Student: How can a binder cover an exposed hydrophobic patch while satisfying the charges and backbone groups around it? That is the problem at this site on a PIN domain-containing protein from Chloroflexota.

The target sequence is: MNDRPPIFVDTGPWIGLMDPRDQWRNDAEREMATLNQQGRILVTTNWVLAEAYTGLVDRISRAAIARLRAMVYESSLIKVVRIDEFIEIAAWRKFLRYDDKDVSMTDCTSFAVMEQFGLNMAFTFDEHFRQVGFLALPQIDQE

The starting nanobody is: QVQLVESGGGLVQPGRSLRLSCAASGYSYSYFLAAWYRQAPGKQRELVASIWDNGYTNYADSVKGRFTISRDNGKNTVYLQMNSLKPEDTAVYYCNVGVSEYWGQGTQVTVSS

A model of the two together, with the target as the first chain:
């Protein structure tokens, strides 16, 4: 049975995959390899990618950042959702509502995309995804 | 450049069915996500159903079990089969293809006795 909802990919995994010195490097590589072996559709956003490029600007070369972009847009398994005005407004409402958490506006656009399109699982190292009710990969240890 | 034309709306009695169509014209029906939204007077536009290019679907809770989204890539068309219609389904229905800015002009569905 093909019960394979797409997996949302957050900023942290993109940075971890591209910067050899990132604290999440090994976890990001292992989880991405697993997802690729499973043939999973991966979903990210143009806002997440912009955040990743910005976070990488002082860590790796611009040429390497350009290769990340090329890899993402050339893959048949990676889909980039463009944040339009409709999604941005939904995200803004979440941003105002989550004033008791340290969530970014980019996170809120990711939550809005996931909620609107029925995605329940994210590849992320950000605890906020679990806090707002999503499942996260890599799985962390139970108890 | 993509143009979207919704059709299939109308006035129907509760319990009846309608099938909405969204024909995409222009170049290539290659968008990976298609969706139907609706907007009732005085309410926010809401997602009704979505379908990904791998066949994964998602539905608003209010329509699960009654509505079915499908796509025919050979005809560049997305469908919404609406069964067991209720008055609260009354709205203008809009299609959107490829999570981009492309929207149709909408088709009115009215469910009334």
């Amino acid at each position: 049975m093909n019960d394979r909802p797409p997996i949302f990919v957050d900023t942290g995994p993109w940075i971890g995959l591209m910067d050899p010195r990132d604290q999440w490097r090994n976890d990001a590589e292992r989880e991405m390899a697993t997802l690729n072996q499973q043939g999973r559709i991966l979903v990210t956003t143009n806002w997440v990618l912009a955040e990743a490029y910005t976070g990488l600007v002082d860590r790796i070369s611009r040429a390497a950042i350009a290769r990340l972009r090329a890899m993402v847009y050339e893959s048949s398994l990676i889909k980039v959702v463009r944040i339009d005005e409709f999604i941005e407004i939904a995200a803004w409402r979440k941003f105002l509502r989550y004033d008791d958490k340290d969530v970014s506006m980019t996170d809120c656009t990711s939550f809005a995309v996931m909620e609107q399109f029925g995605l329940n699982m994210a590849f992320t190292f950000d605890e906020h995804f679990r806090q707002v009710g999503f499942l996260a990969l890599p799985q962390i240890d139970q108890e | 450049q993509v143009q979207l034309v919704e059709s299939g709306g109308g006035l129907v009695q509760p319990g009846r069915s309608l099938r909405l169509s969204c024909a995409a014209s222009g170049y290539s029906y290659s968008y990976f996500l298609a969706a139907w939204y609706r907007q009732a007077p005085g309410k926010q536009r809401e997602l009704v159903a979505s379908i990904w290019d791998n066949g994964y679907t998602n539905y608003a809770d209010s329509v699960k079990g009654r509505f079915t989204i499908s796509r025919d890539n050979g005809k560049n068309t997305v469908y919404l089969q609406m069964n067991s219609l209720k008055p609260e389904d009354t709205a203008v229905y809009y299609c959107n293809v490829g999570v981009s800015e492309y929207w149709g002009q909408g088709t009115q569905v009215t469910v009334s006795s």

Tutor: Every structure and binding outcome here is computed, not measured. Numbering runs sequentially along each chain, without an antibody scheme.

At the start, binder Leu33, Leu47, Ser50, Trp52, Asn58 and Val99 gather around target Phe117. In CDR2, Asp53 forms a salt bridge with target Lys79, while Asn54 and Tyr56 meet the target's N-terminal loop.

Student: Is complex formation predicted to be favoured or disfavoured by p.Phe32His + p.Leu33Met?

Tutor: Disfavoured, so the starting design remains our reference, the best so far. In its CDR1, Phe32 lies against target Lys79, Val80 and Val81, and Leu33 touches target Phe117. The mutant cannot be placed reliably. Poorer hydrophobic packing is plausible, but neither mutation can be singled out.

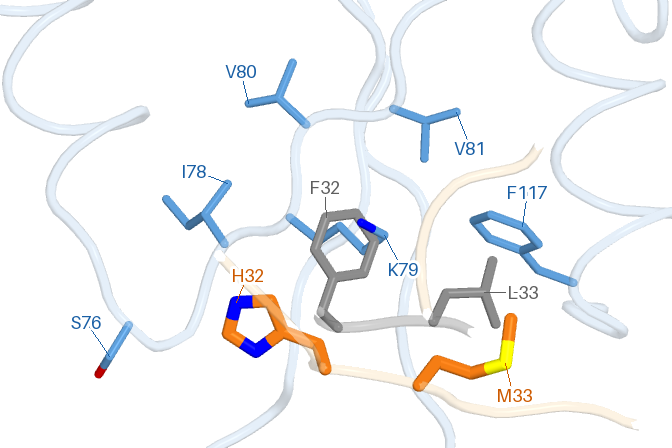
The site of p.Phe32His + p.Leu33Met, with old side chains gray, new ones orange, and target residues, including Lys79, Val81 and Phe117, blue. In every panel, a dashed line is a polar contact in that particular model; only those that persist from model to model count as bonds in the text.

Student: Quick check on p.Tyr29Phe + p.Val99Asn: predicted gain, loss, or wash?

Tutor: A large gain, and this becomes the reference. In CDR3, Val99 offers only nonpolar contact with target Val81 and Phe117. Asn99 still touches Val81 and adds packing and backbone hydrogen bonding with target Arg82. Binder position 29 makes no lasting contact either way, so Asn99 is the likelier contributor, although the mutations come together.

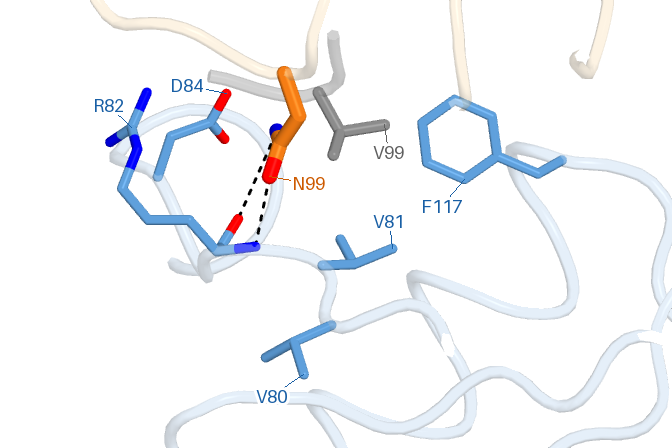
The p.Val99Asn mutation beside target Val81, Arg82, Asp84 and Phe117.

Student: Is p.Gly55Ser modelled as a stronger or weaker binder than the reference?

Tutor: Neither, about on par, so glycine stays. Both residues only graze target Asp3 from CDR2, which suggests the added hydroxyl has little to engage.

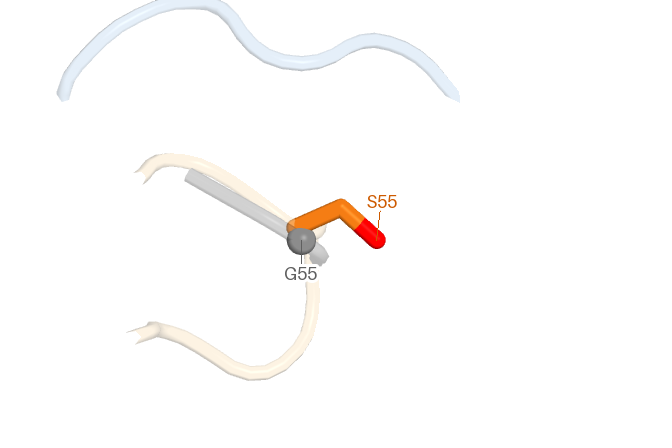
The p.Gly55Ser mutation, with no target residue near enough to draw.

Student: Would you classify the predicted effect of p.Asn58Ile on affinity as enhancing, neutral, or detrimental?

Tutor: Strongly detrimental, and it is dropped. In the reference, Asn58 of CDR2 rests against target Phe117 and Gly118 and hydrogen-bonds to the backbone of target Gln116. The mutant has no dependable binding arrangement. Isoleucine's branched hydrocarbon side chain cannot make that bond, which may be why.

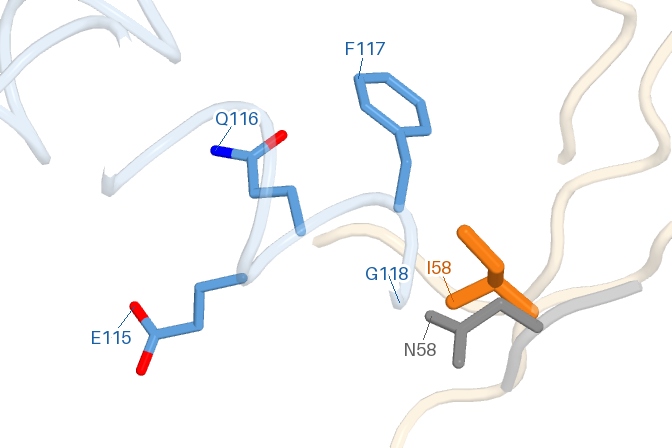
The p.Asn58Ile mutant overlaid on the reference pose, near target Gln116, Phe117 and Gly118.

Student: What would you anticipate for binding with p.Asp53Pro?

Tutor: A steep predicted decline, so Asp53 stays. Proline removes the carboxylate that pairs with target Lys79, and the binder's placement becomes uncertain. Its ring also restricts the backbone, so it may distort CDR2 as well.

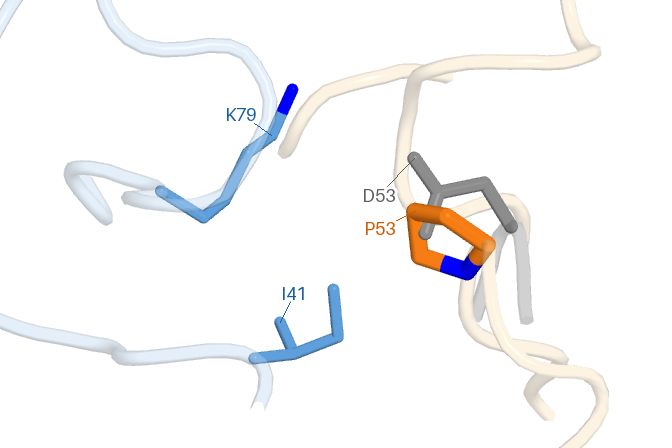
The p.Asp53Pro mutation with target Ile41 and Lys79.

Student: With p.Asn99Met + p.Ser100Gln, is the binder expected to hold on any differently?

Tutor: Yes, it loses much of its predicted hold, and the reference stands. Both original CDR3 residues hydrogen-bond with target Arg82, whereas the mutant finds no convincing position. Methionine lacks the amide of Asn99, a possible cause. Ser100 bonds through its backbone, which glutamine retains, but the longer side chain could still interfere.

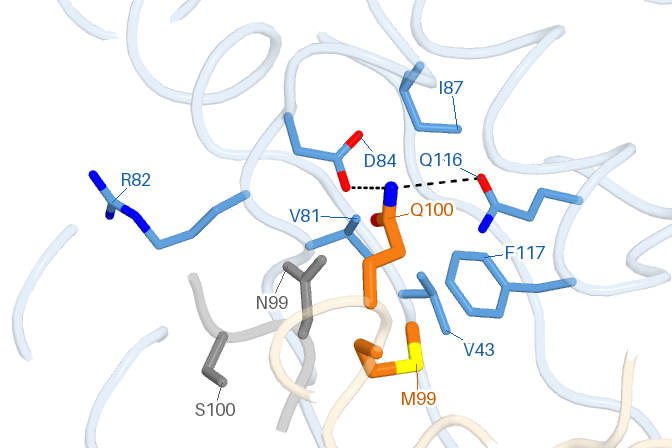
The p.Asn99Met + p.Ser100Gln pair near target Val81, Arg82, Asp84 and Phe117.

Student: Does the prediction favour or disfavour complex formation with p.Tyr56Trp?

Tutor: It disfavours it, so tyrosine is retained. Both rings lie along the target loop from Asp3 to Pro6. Tryptophan picks up target Leu119 but gives up the contact and backbone hydrogen bond with target Gly118. A larger ring apparently cannot make up for a well-placed hydroxyl.

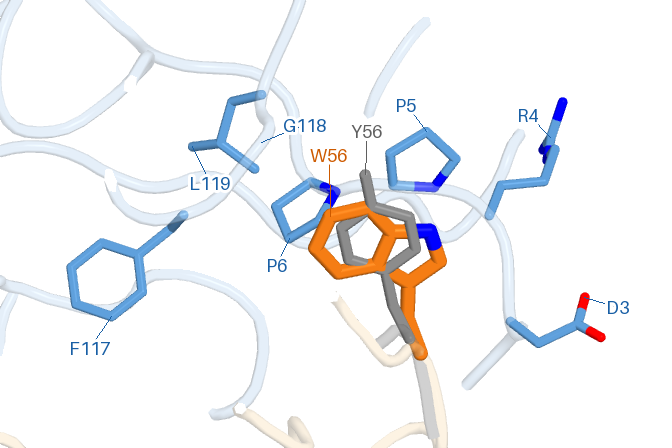
The p.Tyr56Trp mutation alongside target Asp3 to Pro6, Gly118 and Leu119.

Student: And p.Tyr31Ile: gain, loss, or wash?

Tutor: A predicted gain, making this the new reference. Neither residue at this CDR1 position keeps steady contact with the target. Binder Trp52 gains a contact with target Lys79, so the effect could be indirect, but the contacts do not establish a cause.

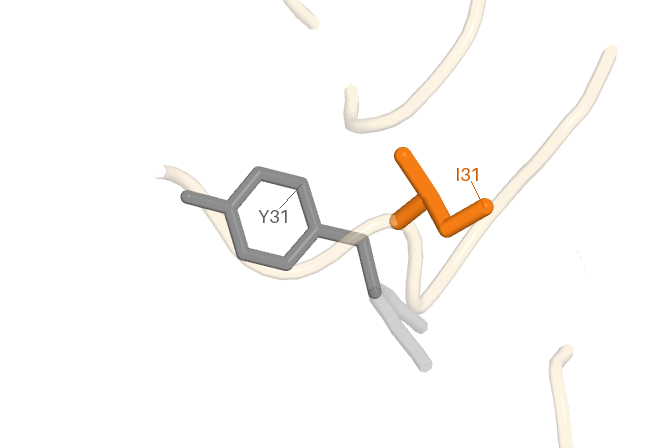
The p.Tyr31Ile mutation, with no target residue within drawing range.

Student: Should we expect p.Asn54Phe + p.Tyr56Phe to bind more strongly or more weakly than that reference?

Tutor: Far more weakly, by prediction, so neither is kept. Binder Asn54 hydrogen-bonds to the backbone of target Asn2 and Arg4. Phe54 has a backbone bond with Asn2 and adds packing on target Pro6 and Lys79, but loses the Arg4 bond. Phe56, lacking a hydroxyl, loses the bond to target Gly118. Extra nonpolar contact seems a poor exchange, though each mutation's share is unknown.

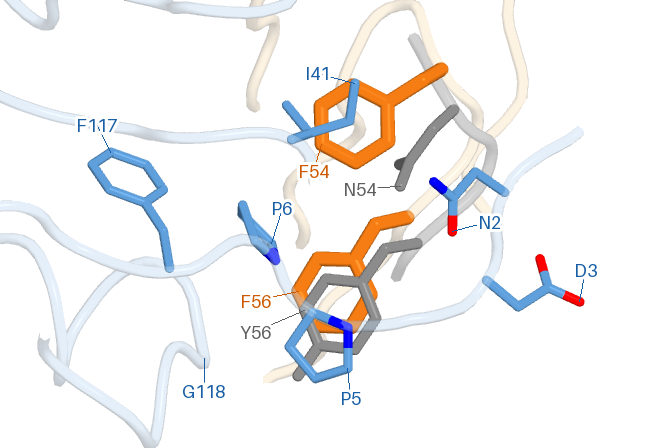
The p.Asn54Phe + p.Tyr56Phe pair with target Asn2, Pro5, Pro6, Ile41 and Gly118.

Student: Is p.Asp53Ser enhancing, neutral, or detrimental for computed affinity?

Tutor: Detrimental, and the reference is unchanged. The salt bridge to target Lys79 disappears, and serine merely brushes target Ile41. Contacts shift elsewhere too: binder Gly98 gains a backbone bond to Lys79, while binder Ser50 leaves target Phe117. With proline also faring badly, the negative charge probably matters.

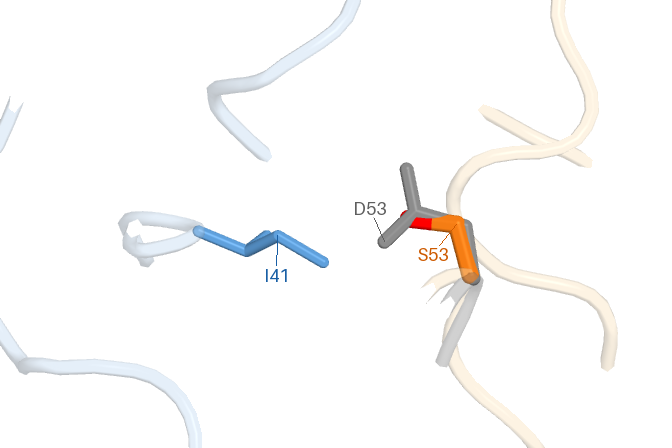
The p.Asp53Ser mutation near target Ile41, with the old binder overlaid on the new pose.

Student: What outcome would you anticipate from p.Asn54Leu + p.Ser100Asp?

Tutor: A large decline in predicted binding, so both are set aside. No trustworthy complex emerges. Leucine resembles Asn54 in size but has no amide to offer the target's N-terminal backbone. Aspartate adds a charge where binder Ser100 bonds to target Arg82. Either change could be responsible.

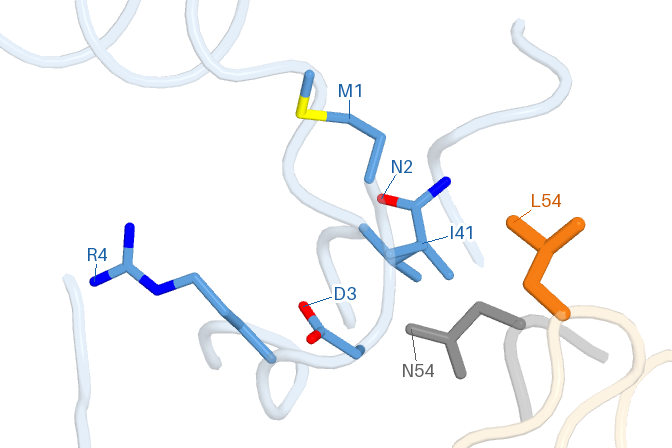
The p.Asn54Leu mutation beside target Met1 to Arg4 and Ile41.

Student: If we swap in p.Asn58Asp, does the modelled grip change?

Tutor: Yes, it weakens greatly, and Asn58 stays. Although aspartate has nearly the same shape, the mutant cannot be positioned with confidence. Its side chain cannot donate a hydrogen bond to the backbone of target Gln116, and it brings charge against target Phe117. Together with the isoleucine result, this suggests a need for a neutral donor.

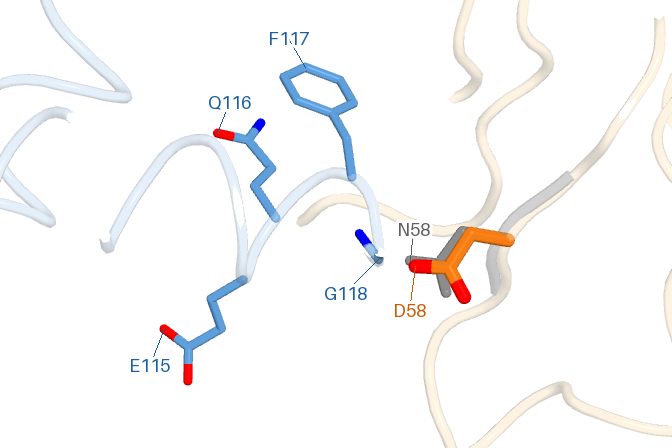
The p.Asn58Asp mutant superimposed on the reference pose, beside target Glu115 to Gly118.

Student: Is the predicted complex favoured or disfavoured by p.Leu33Val + p.Ser50Gln?

Tutor: Heavily disfavoured, leaving the reference as it is. Binder Leu33 and Ser50 both touch target Phe117, and the mutant's contacts are unresolved. Shortening one side chain while lengthening the other may spoil the fit around that ring, but their effects cannot be separated.

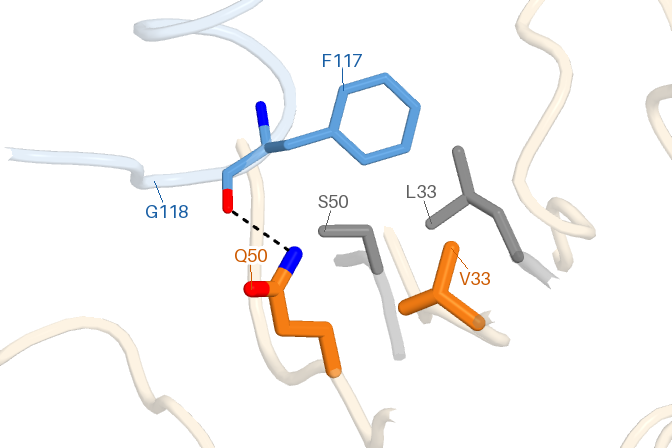
The p.Leu33Val + p.Ser50Gln pair with target Phe117 and Gly118.

Student: Quick check on p.Ala34Gly + p.Gly98Asn: gain, loss, or wash?

Tutor: A predicted gain, and both enter the reference. Neither position, in CDR1 and CDR3 respectively, steadily touches the target before or after. Framework Gln44 and Arg45 even lose their contacts with target Arg93 and Phe86. Adding and removing glycine may alter the loops' preferred shapes, but the contacts leave the gain unexplained.

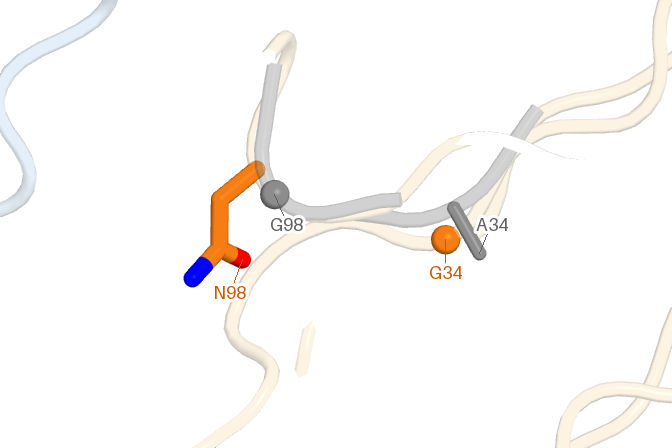
The p.Ala34Gly + p.Gly98Asn pair, with no target residue close enough to show.

Student: Is p.Asn99Lys predicted to be a stronger or weaker binder than this reference?

Tutor: Much weaker, so it is not adopted. Here binder Asn99 hydrogen-bonds with target Arg82 and Asp84. Lysine preserves the packing against target Val81 and Phe117 and forms a salt bridge with Asp84, yet the Arg82 bonds vanish, as does binder Tyr37's bond to target Gln116. A new charge pair apparently cannot replace the short amide's backbone pairing.

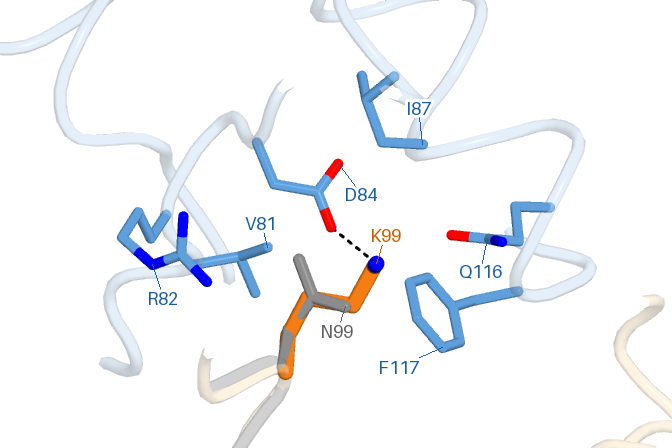
The p.Asn99Lys mutation among target Val81, Arg82, Asp84 and Phe117.

Student: Which design comes out best overall?

Tutor: The one carrying p.Tyr29Phe + p.Tyr31Ile + p.Ala34Gly + p.Gly98Asn + p.Val99Asn. It is predicted to bind far better than the start, with a confidently modelled interface.

Its sequence is: QVQLVESGGGLVQPGRSLRLSCAASGYSFSIFLGAWYRQAPGKQRELVASIWDNGYTNYADSVKGRFTISRDNGKNTVYLQMNSLKPEDTAVYYCNVNNSEYWGQGTQVTVSS

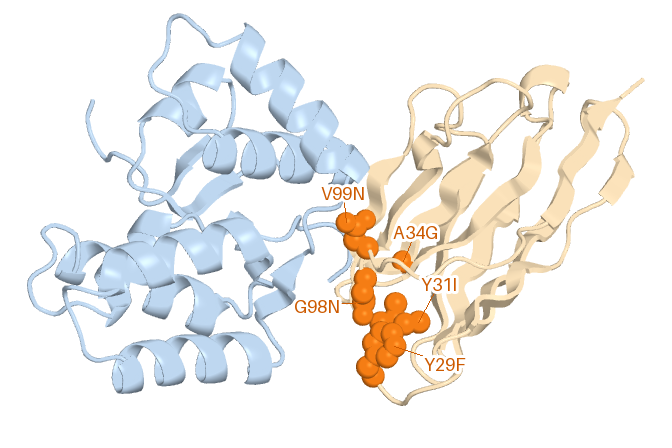
The whole final complex, with the target pale blue, the binder pale orange, and side chains that differ from the start as orange spheres.

Student: So what does this target want from a binder?

Tutor: The predictions favour close packing around target Phe117, supplied by binder Leu33, Leu47, a small Ser50 and aromatic Trp52, with Phe32 against target Lys79.

Around that core they favour specific polar partners: an acid at binder position 53 for target Lys79, tyrosine at 56 for the backbone of target Gly118, and asparagines at 58 and 99 for the backbones of target Gln116 and Arg82. Binder Asn54 seems to serve target Arg4 similarly, though that evidence comes only from paired mutations. Loop positions outside the contact surface are also worth varying.

They argue against reshaping the pocket around Phe117, removing the acid, or trading the side chains that bond to the target's backbone for hydrophobic or charged ones, even when the replacement makes new contacts.